# Reshaping a minibinder against a CcdA family antitoxin

The target was a type II toxin-antitoxin system CcdA family antitoxin from Actinomycetes, or possibly one domain of it.

Target sequence: MAETTRITVTIPTAQVELMKKLTDNVSAYVADAVARQVRHHLREIEFARYEEEHGALTDEDMAAAYARIAEVMNPDDSMERAA

Starting minibinder, 94 residues: MSEEKKKKVRKVINIVLRILLRIHEEQGNPNEEIDDLFEELKKKIKDGNNEEAIEIAKMLIEIFKEKDELSKEEIIMIKILKLLIKILKEDEND

Predicted structure:
């Protein structure tokens, strides 16, 4: 886990120049971006396997989930508590 | 609960979990303890261990609530974690 491996990659020069403007530590910037992309990709693979095993998530399933989320995101509940 | 309704509730749990994980993913401040708890939450939900999943969700809520200042995303995650607990209880697991 704490071990690191050095790799060599080629990145378009314009993107390298942009990274240098965005951070003073390009190596850390790249490592963090890769870690986030790998975690994201592995989660997407797992979600796809869930649908393979349990059936696709339909528009009805999505609507039901979003309706439940909207109930807890009620602006009145959040704003009224502050008042 | 009918088998069809139980499958629908599990799909809602999965979607709510995906949304929760994506919100956490977009946070810019890694925290190994929180990251590990989210991975354990995902595992317990996948395994159908609703009681342990509820406990992990409660732990996450308490960690967020102990902070002096919460981002908007953290406030949203607390609300979604509470919803997830409610739906996990509705699943009528063993």
């Amino acid at each position: 886990m704490a071990e690191t491996t050095r790799i060599t990659v080629t990145i378009p020069t314009a993107q390298v120049e942009l990274m240098k403007k965005l951070t003073d530590n390009v190596s850390a910037y790249v490592a963090d971006a890769v870690a986030r992309q790998v975690r994201h990709h592995l989660r997407e693979i797992e979600f796809a396997r869930y649908e393979e095993e349990h059936g696709a998530l339909t528009d009805e399933d999505m609507a039901a989930a979003y309706a439940r989320i909207a109930e807890v995101m009620n602006p009145d509940d959040s704003m009224e508590r502050a008042a | 609960m009918s088998e069809e309704k139980k499958k629908k509730v599990r799909k809602v749990i999965n979607i709510v979990l995906r949304i929760l994980l994506r919100i956490h993913e977009e946070q810019g401040n890694p925290n190994e303890e929180i990251d590990d708890l989210f991975e354990e939450l995902k595992k317990k939900i996948k395994d159908g261990n609703n009681e342990e999943a509820i406990e992990i969700a409660k732990m996450l809520i308490e960690i967020f609530k102990e902070k002096d200042e919460l981002s908007k995303e953290e406030i949203i995650m607390i609300k979604i974690l509470k919803l997830l607990i409610k739906i996990l209880k509705e699943d009528e697991n063993d």

The site was a long, mostly helical surface. One end was charged, with target R39, H40, R43, E44 and E46, and the middle displayed the rings of F47 and Y50. Beyond them ran a largely hydrophobic strip from L57 to M73, bordered by D61 and R68. Binder helix 1 followed most of this surface, while helix 2 met the charged end and helix 4 covered the far end of the strip.

All structures and binding changes here were predicted by a computational model, not measured. Each variant was compared with the parent sequence, the best design up to that point.

## 1. K42L+E73H

The K42L+E73H variant ranked better and became the parent sequence. Binder K42 had formed a salt bridge with target E46, but it also sat near the like charge of R43. Leucine only grazed target R43 and F47, while binder K46 took over the bridge to E46 and binder P30 came against target D32. Relief of repulsion is a plausible explanation. Binder position 73 had no lasting target contact before or after, though the edits were not tested apart.

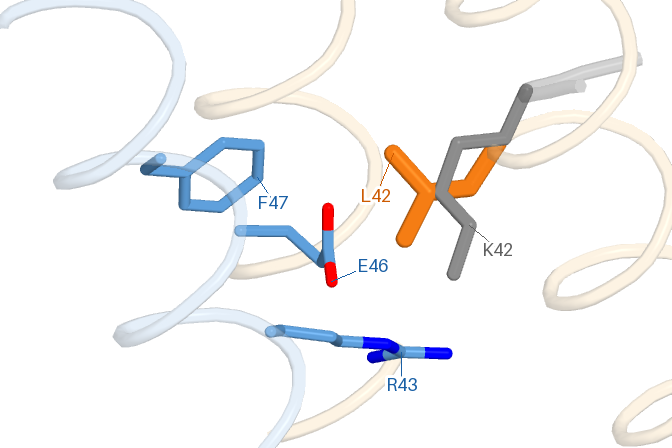
K42L beside target R43, E46 and F47, with the old side chain gray, the new one orange and target residues blue. Each close-up shows one of several predicted models, with close polar atoms joined by dashes; the text counts only contacts that most of the models share.

## 2. L21Y+L42V

With L21Y+L42V, the design ranked far worse. Binder L21 had rested against target R43 and F47, with a backbone hydrogen bond to R43. Tyrosine kept the packing but lost that bond, and binder V42 also leaned on R43. The salt bridge from binder E25 to R43 disappeared, as did the contact of binder P30 with target D32. The new side chains may have disturbed the polar network around the arginine.

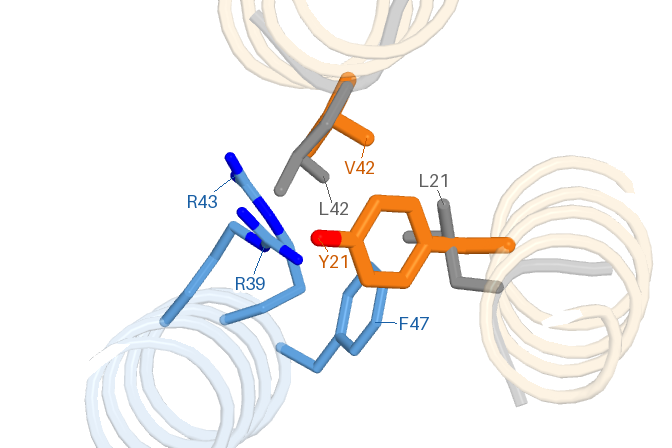
L21Y+L42V with target R39, R43 and F47.

## 3. R18L+L21V

R18L+L21V ranked far worse, and the binder could no longer be placed reliably. Binder R18, on helix 1, had lain against target F47, hydrogen-bonded to its backbone and formed a salt bridge with E51. Leucine could supply neither polar interaction, and valine at binder position 21 offered less reach toward target R43 and F47. Either loss could have mattered.

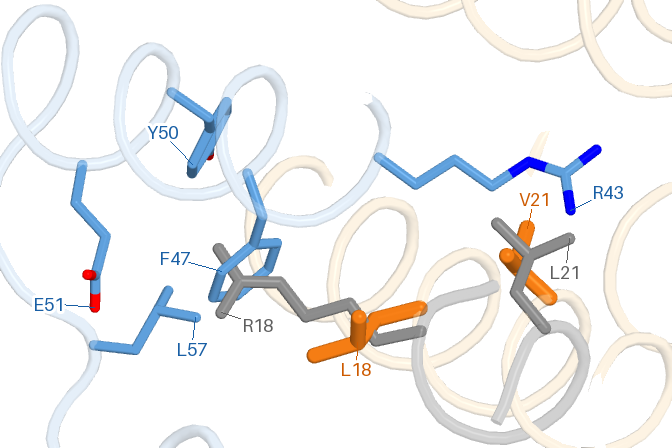
R18L+L21V among target R43, F47, Y50 and E51.

## 4. I19A+L83D

The I19A+L83D pair also ranked far worse, leaving no dependable model of the complex. In the parent sequence, binder I19 met target Y66 and I69, while L83 on binder helix 4 covered target R68, I69 and V72. Alanine probably left a gap, and aspartate would have brought a charge against nonpolar side chains, a cost that nearby R68 might not repay.

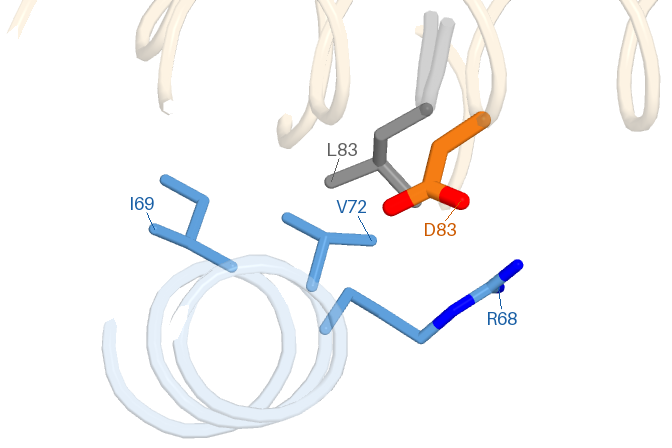
L83D laid onto the earlier design's pose, with target R68, I69 and V72.

## 5. I19L+L83G

At the same positions, I19L+L83G ranked far worse. Binder L19 still reached target I69 but no longer Y66, and binder G83 only brushed target V72. Binder V12 gained contact with target A64 and binder K86 left the vicinity of target R68, but binder I80 lost target M73. Thinner coverage of the hydrophobic strip was the likely problem, and glycine may also have loosened helix 4.

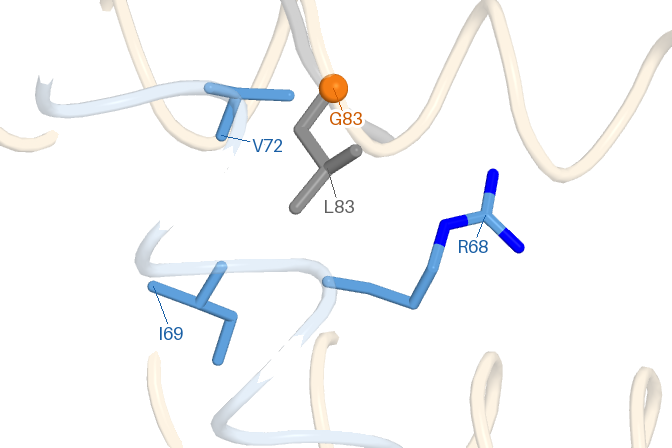
L83G opposite target R68, I69 and V72.

## 6. V12E+N14F

V12E+N14F ranked worse than the parent sequence. Binder position 12 exchanged its packing against target A65 for contact and a salt bridge with R68. Binder F14 kept target Y50 and added F47. Elsewhere, binder L17 reached F47 and binder R18 paired with target E44, while binder K11 lost its packing against target D61. These mostly attractive-looking changes did not explain the result.

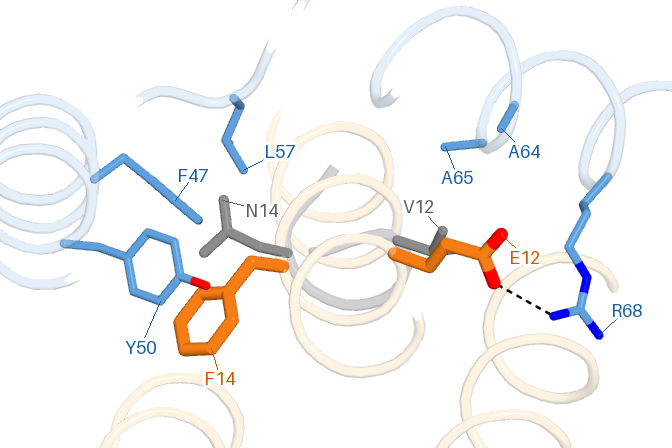
V12E+N14F near target F47, Y50, A65 and R68.

## 7. E25D+D35N

Two chemically modest edits, E25D+D35N, ranked far worse. The shorter binder D25 formed salt bridges with target R39 and R43 but gave up the hydrogen bond and packing with H40. Neutral N35 lost the bridge that binder D35 had made to R39. Although binder L42 gained target F47, binder P30 and E39 lost their packing against target D32 and R39, respectively. Both reach and charge may have mattered at this end.

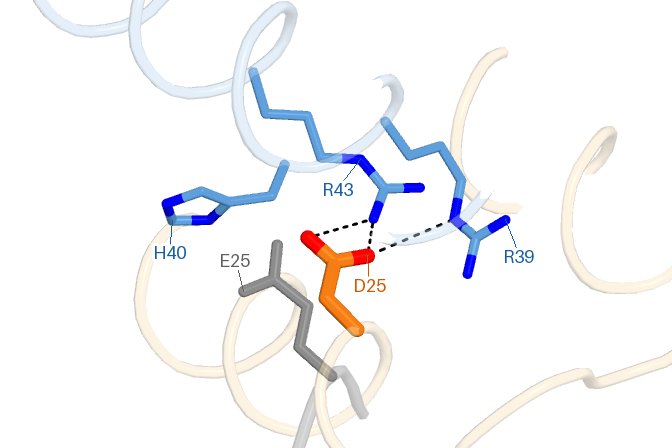
E25D beside target R39, H40 and R43.

## 8. L83Y+I87V

The variant carrying L83Y+I87V ranked far worse, and its position on the target was uncertain. Binder L83 had fitted against target R68, I69 and V72, with binder I87 also touching R68. Tyrosine may have been too bulky, or valine too short. Together with the aspartate and glycine variants, this suggested a preference for a medium aliphatic side chain at 83, although each came with a second edit.

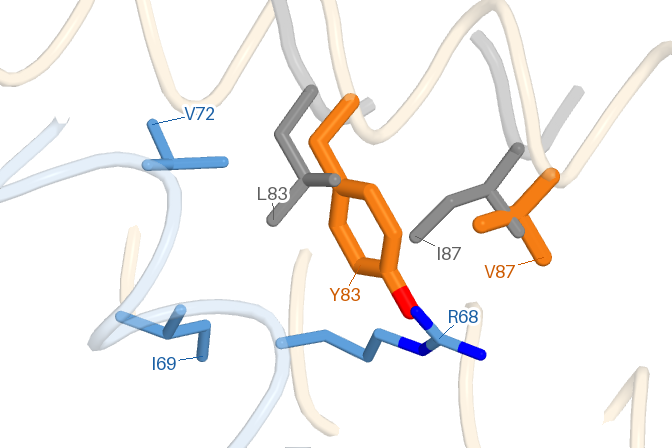
L83Y+I87V with target R68, I69 and V72.

## 9. R18N+D35S

R18N+D35S ranked far worse and gave no trustworthy binding arrangement. Asparagine lacked the length and charge with which binder R18 had engaged target F47 and E51. Serine could not replace the salt bridge from binder D35 to target R39. Removing charge pairs from both helices 1 and 2 probably cost too much, but their shares could not be separated.

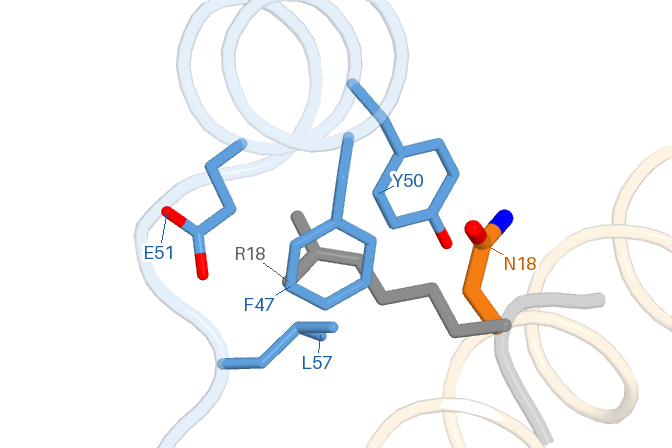
R18N among target F47, Y50, E51 and L57.

## 10. E25D+P30T

Combined as E25D+P30T, the next edits ranked worse. Binder D25 kept a salt bridge with target R43 but again lost H40. In the binder loop, T30 made no consistent contact where proline had touched target D32, and binder E39 lost its packing against target R39. The repeated loss of H40 suggested that position 25 needed the extra methylene of glutamate.

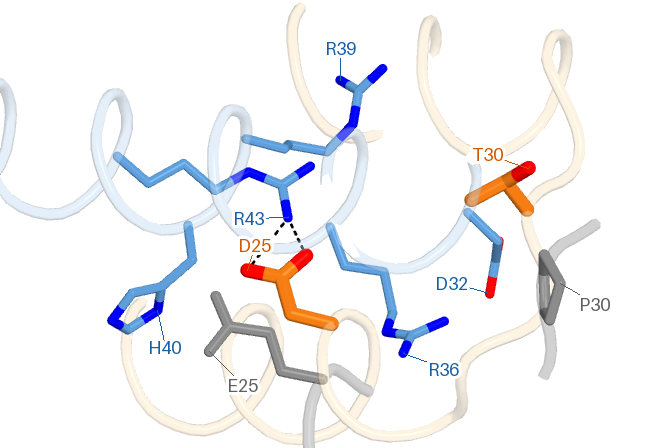
E25D+P30T with target D32, R36, R39, H40 and R43.

## 11. K11N+P30T

K11N+P30T ranked better, and both edits joined the parent sequence. Binder N11 gave up lysine's salt bridge with target D61 but stayed against L57 and D61. It hydrogen-bonded to target Y50 and D61, and both N11 and binder R10 gained backbone hydrogen bonds to Y50. This time binder T30 touched target D32 and hydrogen-bonded to it.

The compact amide may have suited the space between Y50 and D61 better than flexible lysine. P30T had also appeared in a variant that ranked worse, but its contacts differed here, so neither edit could take sole credit.

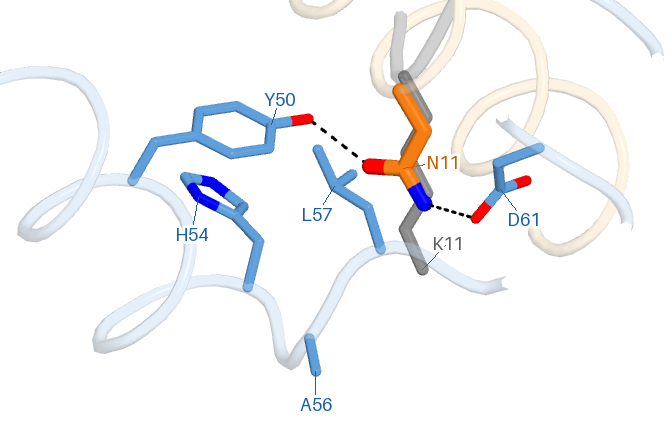
K11N surrounded by target Y50, H54, L57 and D61.

## 12. L21F+K46M

L21F+K46M ranked about level with the new parent sequence and was not carried forward. Binder F21 stayed against target R43 and F47 without the backbone hydrogen bond. Binder M46 traded the salt bridge with target E46 for packing against F47 and Y50. Binder N14 and L17 also reached F47, and binder L42 met R43, but binder R22 lost its bridge to target E44 and binder H24 its hydrogen bond to R43. Added packing seemed to offset the polar losses.

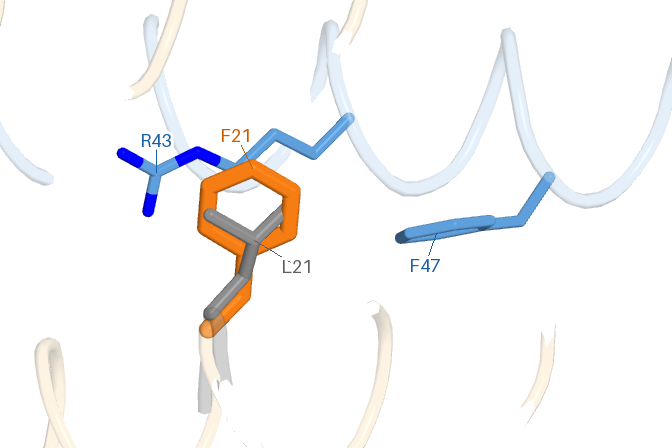
L21F beside target R43 and F47.

## 13. R10M+R18K

After R10M+R18K, the design ranked far worse and could not be docked with confidence. Binder R10 had bonded to target Y50 through the backbone, which methionine could in principle preserve. Lysine at binder position 18 kept the charge but lacked arginine's flat guanidinium group, well suited to engaging target F47 and E51 together. Charge alone may therefore have been insufficient, though R10M could have contributed.

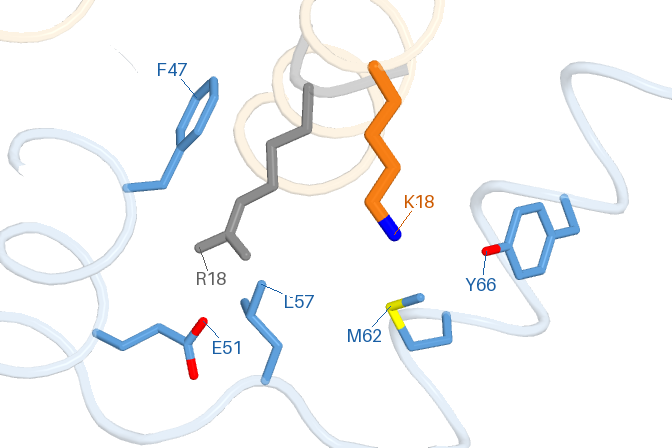
R18K laid onto the earlier design's pose, with target F47, E51, L57, M62 and Y66.

## 14. E32L+K79L

E32L+K79L ranked far worse, again without a reliable placement. Binder E32 had touched target M1, and binder K79 had lain against target M73 and D76. Lysine, with its hydrocarbon stem and charged tip, may have suited that mixed surface better than leucine. Still, these peripheral contacts did not readily explain so large a drop.

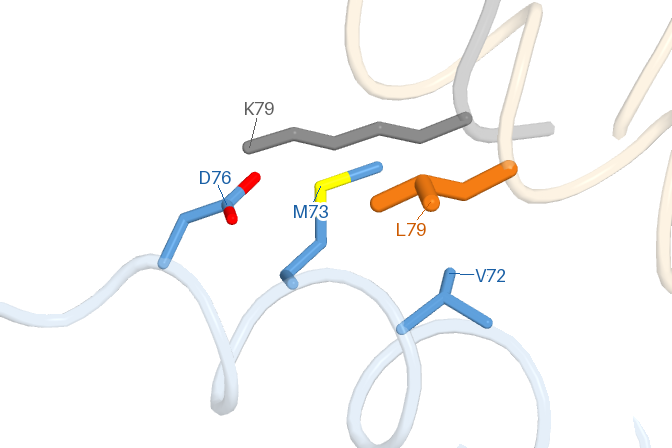
K79L laid onto the earlier design's pose, near target V72, M73 and D76.

## 15. L21F+D35E

The L21F+D35E variant ranked far worse, and the binder shifted on the target. Binder F21 left target R43 and F47 and only skimmed E44. Binder E35 still touched target R39, but its salt bridge moved to R43. Binder R18, R22 and H24 lost their polar links to the target F47 backbone, E44 and R43, respectively. Since L21F had been tolerated alongside K46M, the longer acid was a suspect, although K46M might have masked a cost of the ring.

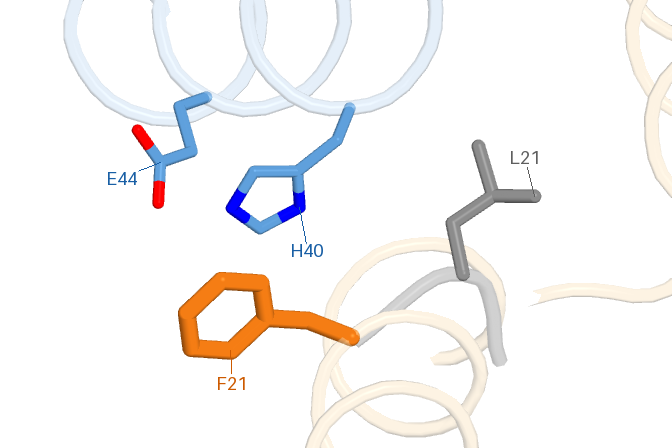
L21F with target H40 and E44, the old binder laid onto the new pose.

## 16. N11S+K79E

With N11S+K79E, the variant ranked far worse. Binder S11 touched target D61 but lost L57 and the hydrogen bonds to Y50 and D61, and binder R10 lost its bond to Y50 too. Binder E79 kept target M73 but left D76, perhaps through repulsion between the acids. Binder R22 and I80 also lost target E44 and M73, respectively. New packing around target F47 and R43 apparently did not compensate.

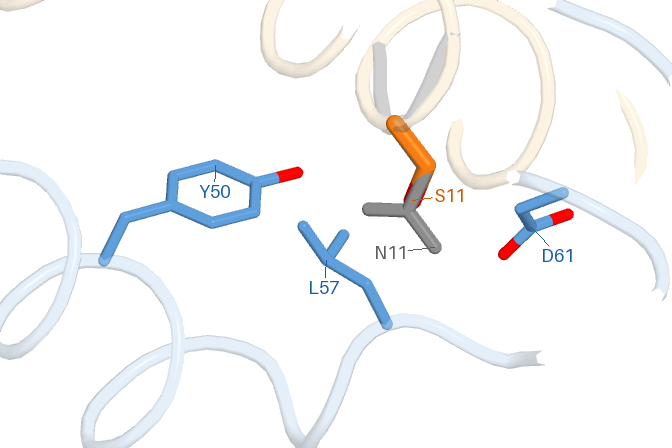
N11S beside target Y50, L57 and D61.

## 17. V12Y+K86Y

V12Y+K86Y ranked worse. Binder V12 had sat against target A65, which tyrosine only grazed. Binder Y86 removed a like charge near target R68 but made little contact with it. Binder N11 and V16 lost their packing against target D61 and I69, and binder H24 lost its hydrogen bond to target R43. A large ring at 12 may have unsettled helix 1 enough to outweigh any electrostatic relief.

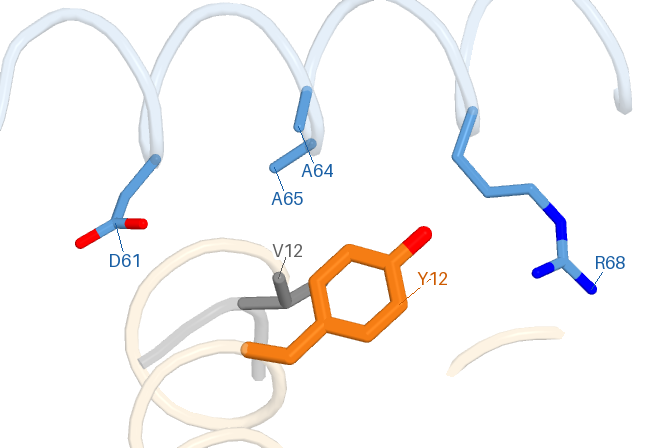
V12Y opposite target D61, A64, A65 and R68.

## The final design and what the target favors

The best design was variant 11, carrying K11N+P30T+K42L+E73H. It ranked far better than the start, and its interface was predicted with confidence.

Final sequence: MSEEKKKKVRNVINIVLRILLRIHEEQGNTNEEIDDLFEELLKKIKDGNNEEAIEIAKMLIEIFKEKDELSKHEIIMIKILKLLIKILKEDEND

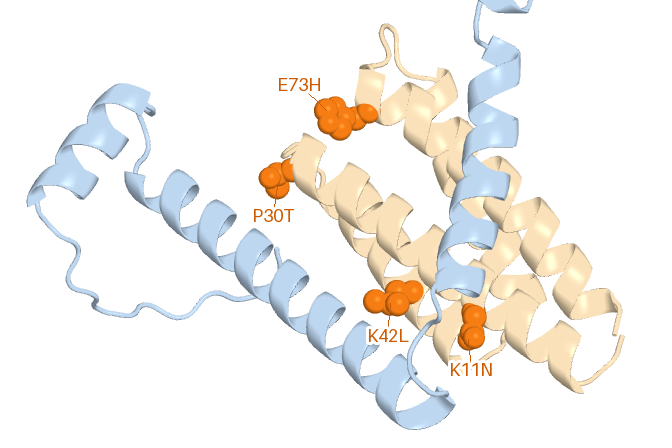
The whole final complex, with the target pale blue, the binder pale orange and the side chains that differ from the start as orange spheres.

Because the edits came in pairs, preferences at single positions remain inferences. In the middle of the site, the predictions favored arginine at binder position 18, against target F47 and E51, and asparagine at 11, between target Y50 and D61. Along the hydrophobic strip they favored aliphatic side chains: binder V12, I19 and L83, accompanied by I15, V16, I76, I80 and I87. Lysine at binder position 79 suited the edge by target M73 and D76.

At the charged end, the predictions favored binder E25 to reach target H40, binder D35 to pair with target R39, and leucine over lysine at binder position 42. Leucine was the safest choice at 21, and threonine at 30 could hydrogen-bond to target D32.

The changes to avoid, on this computed evidence, were replacing binder R18 even with lysine, shortening E25, altering the length or charge of D35, and putting a tiny, charged or aromatic residue at 83. Added aromatic bulk never improved predicted binding, even when it brought new contacts.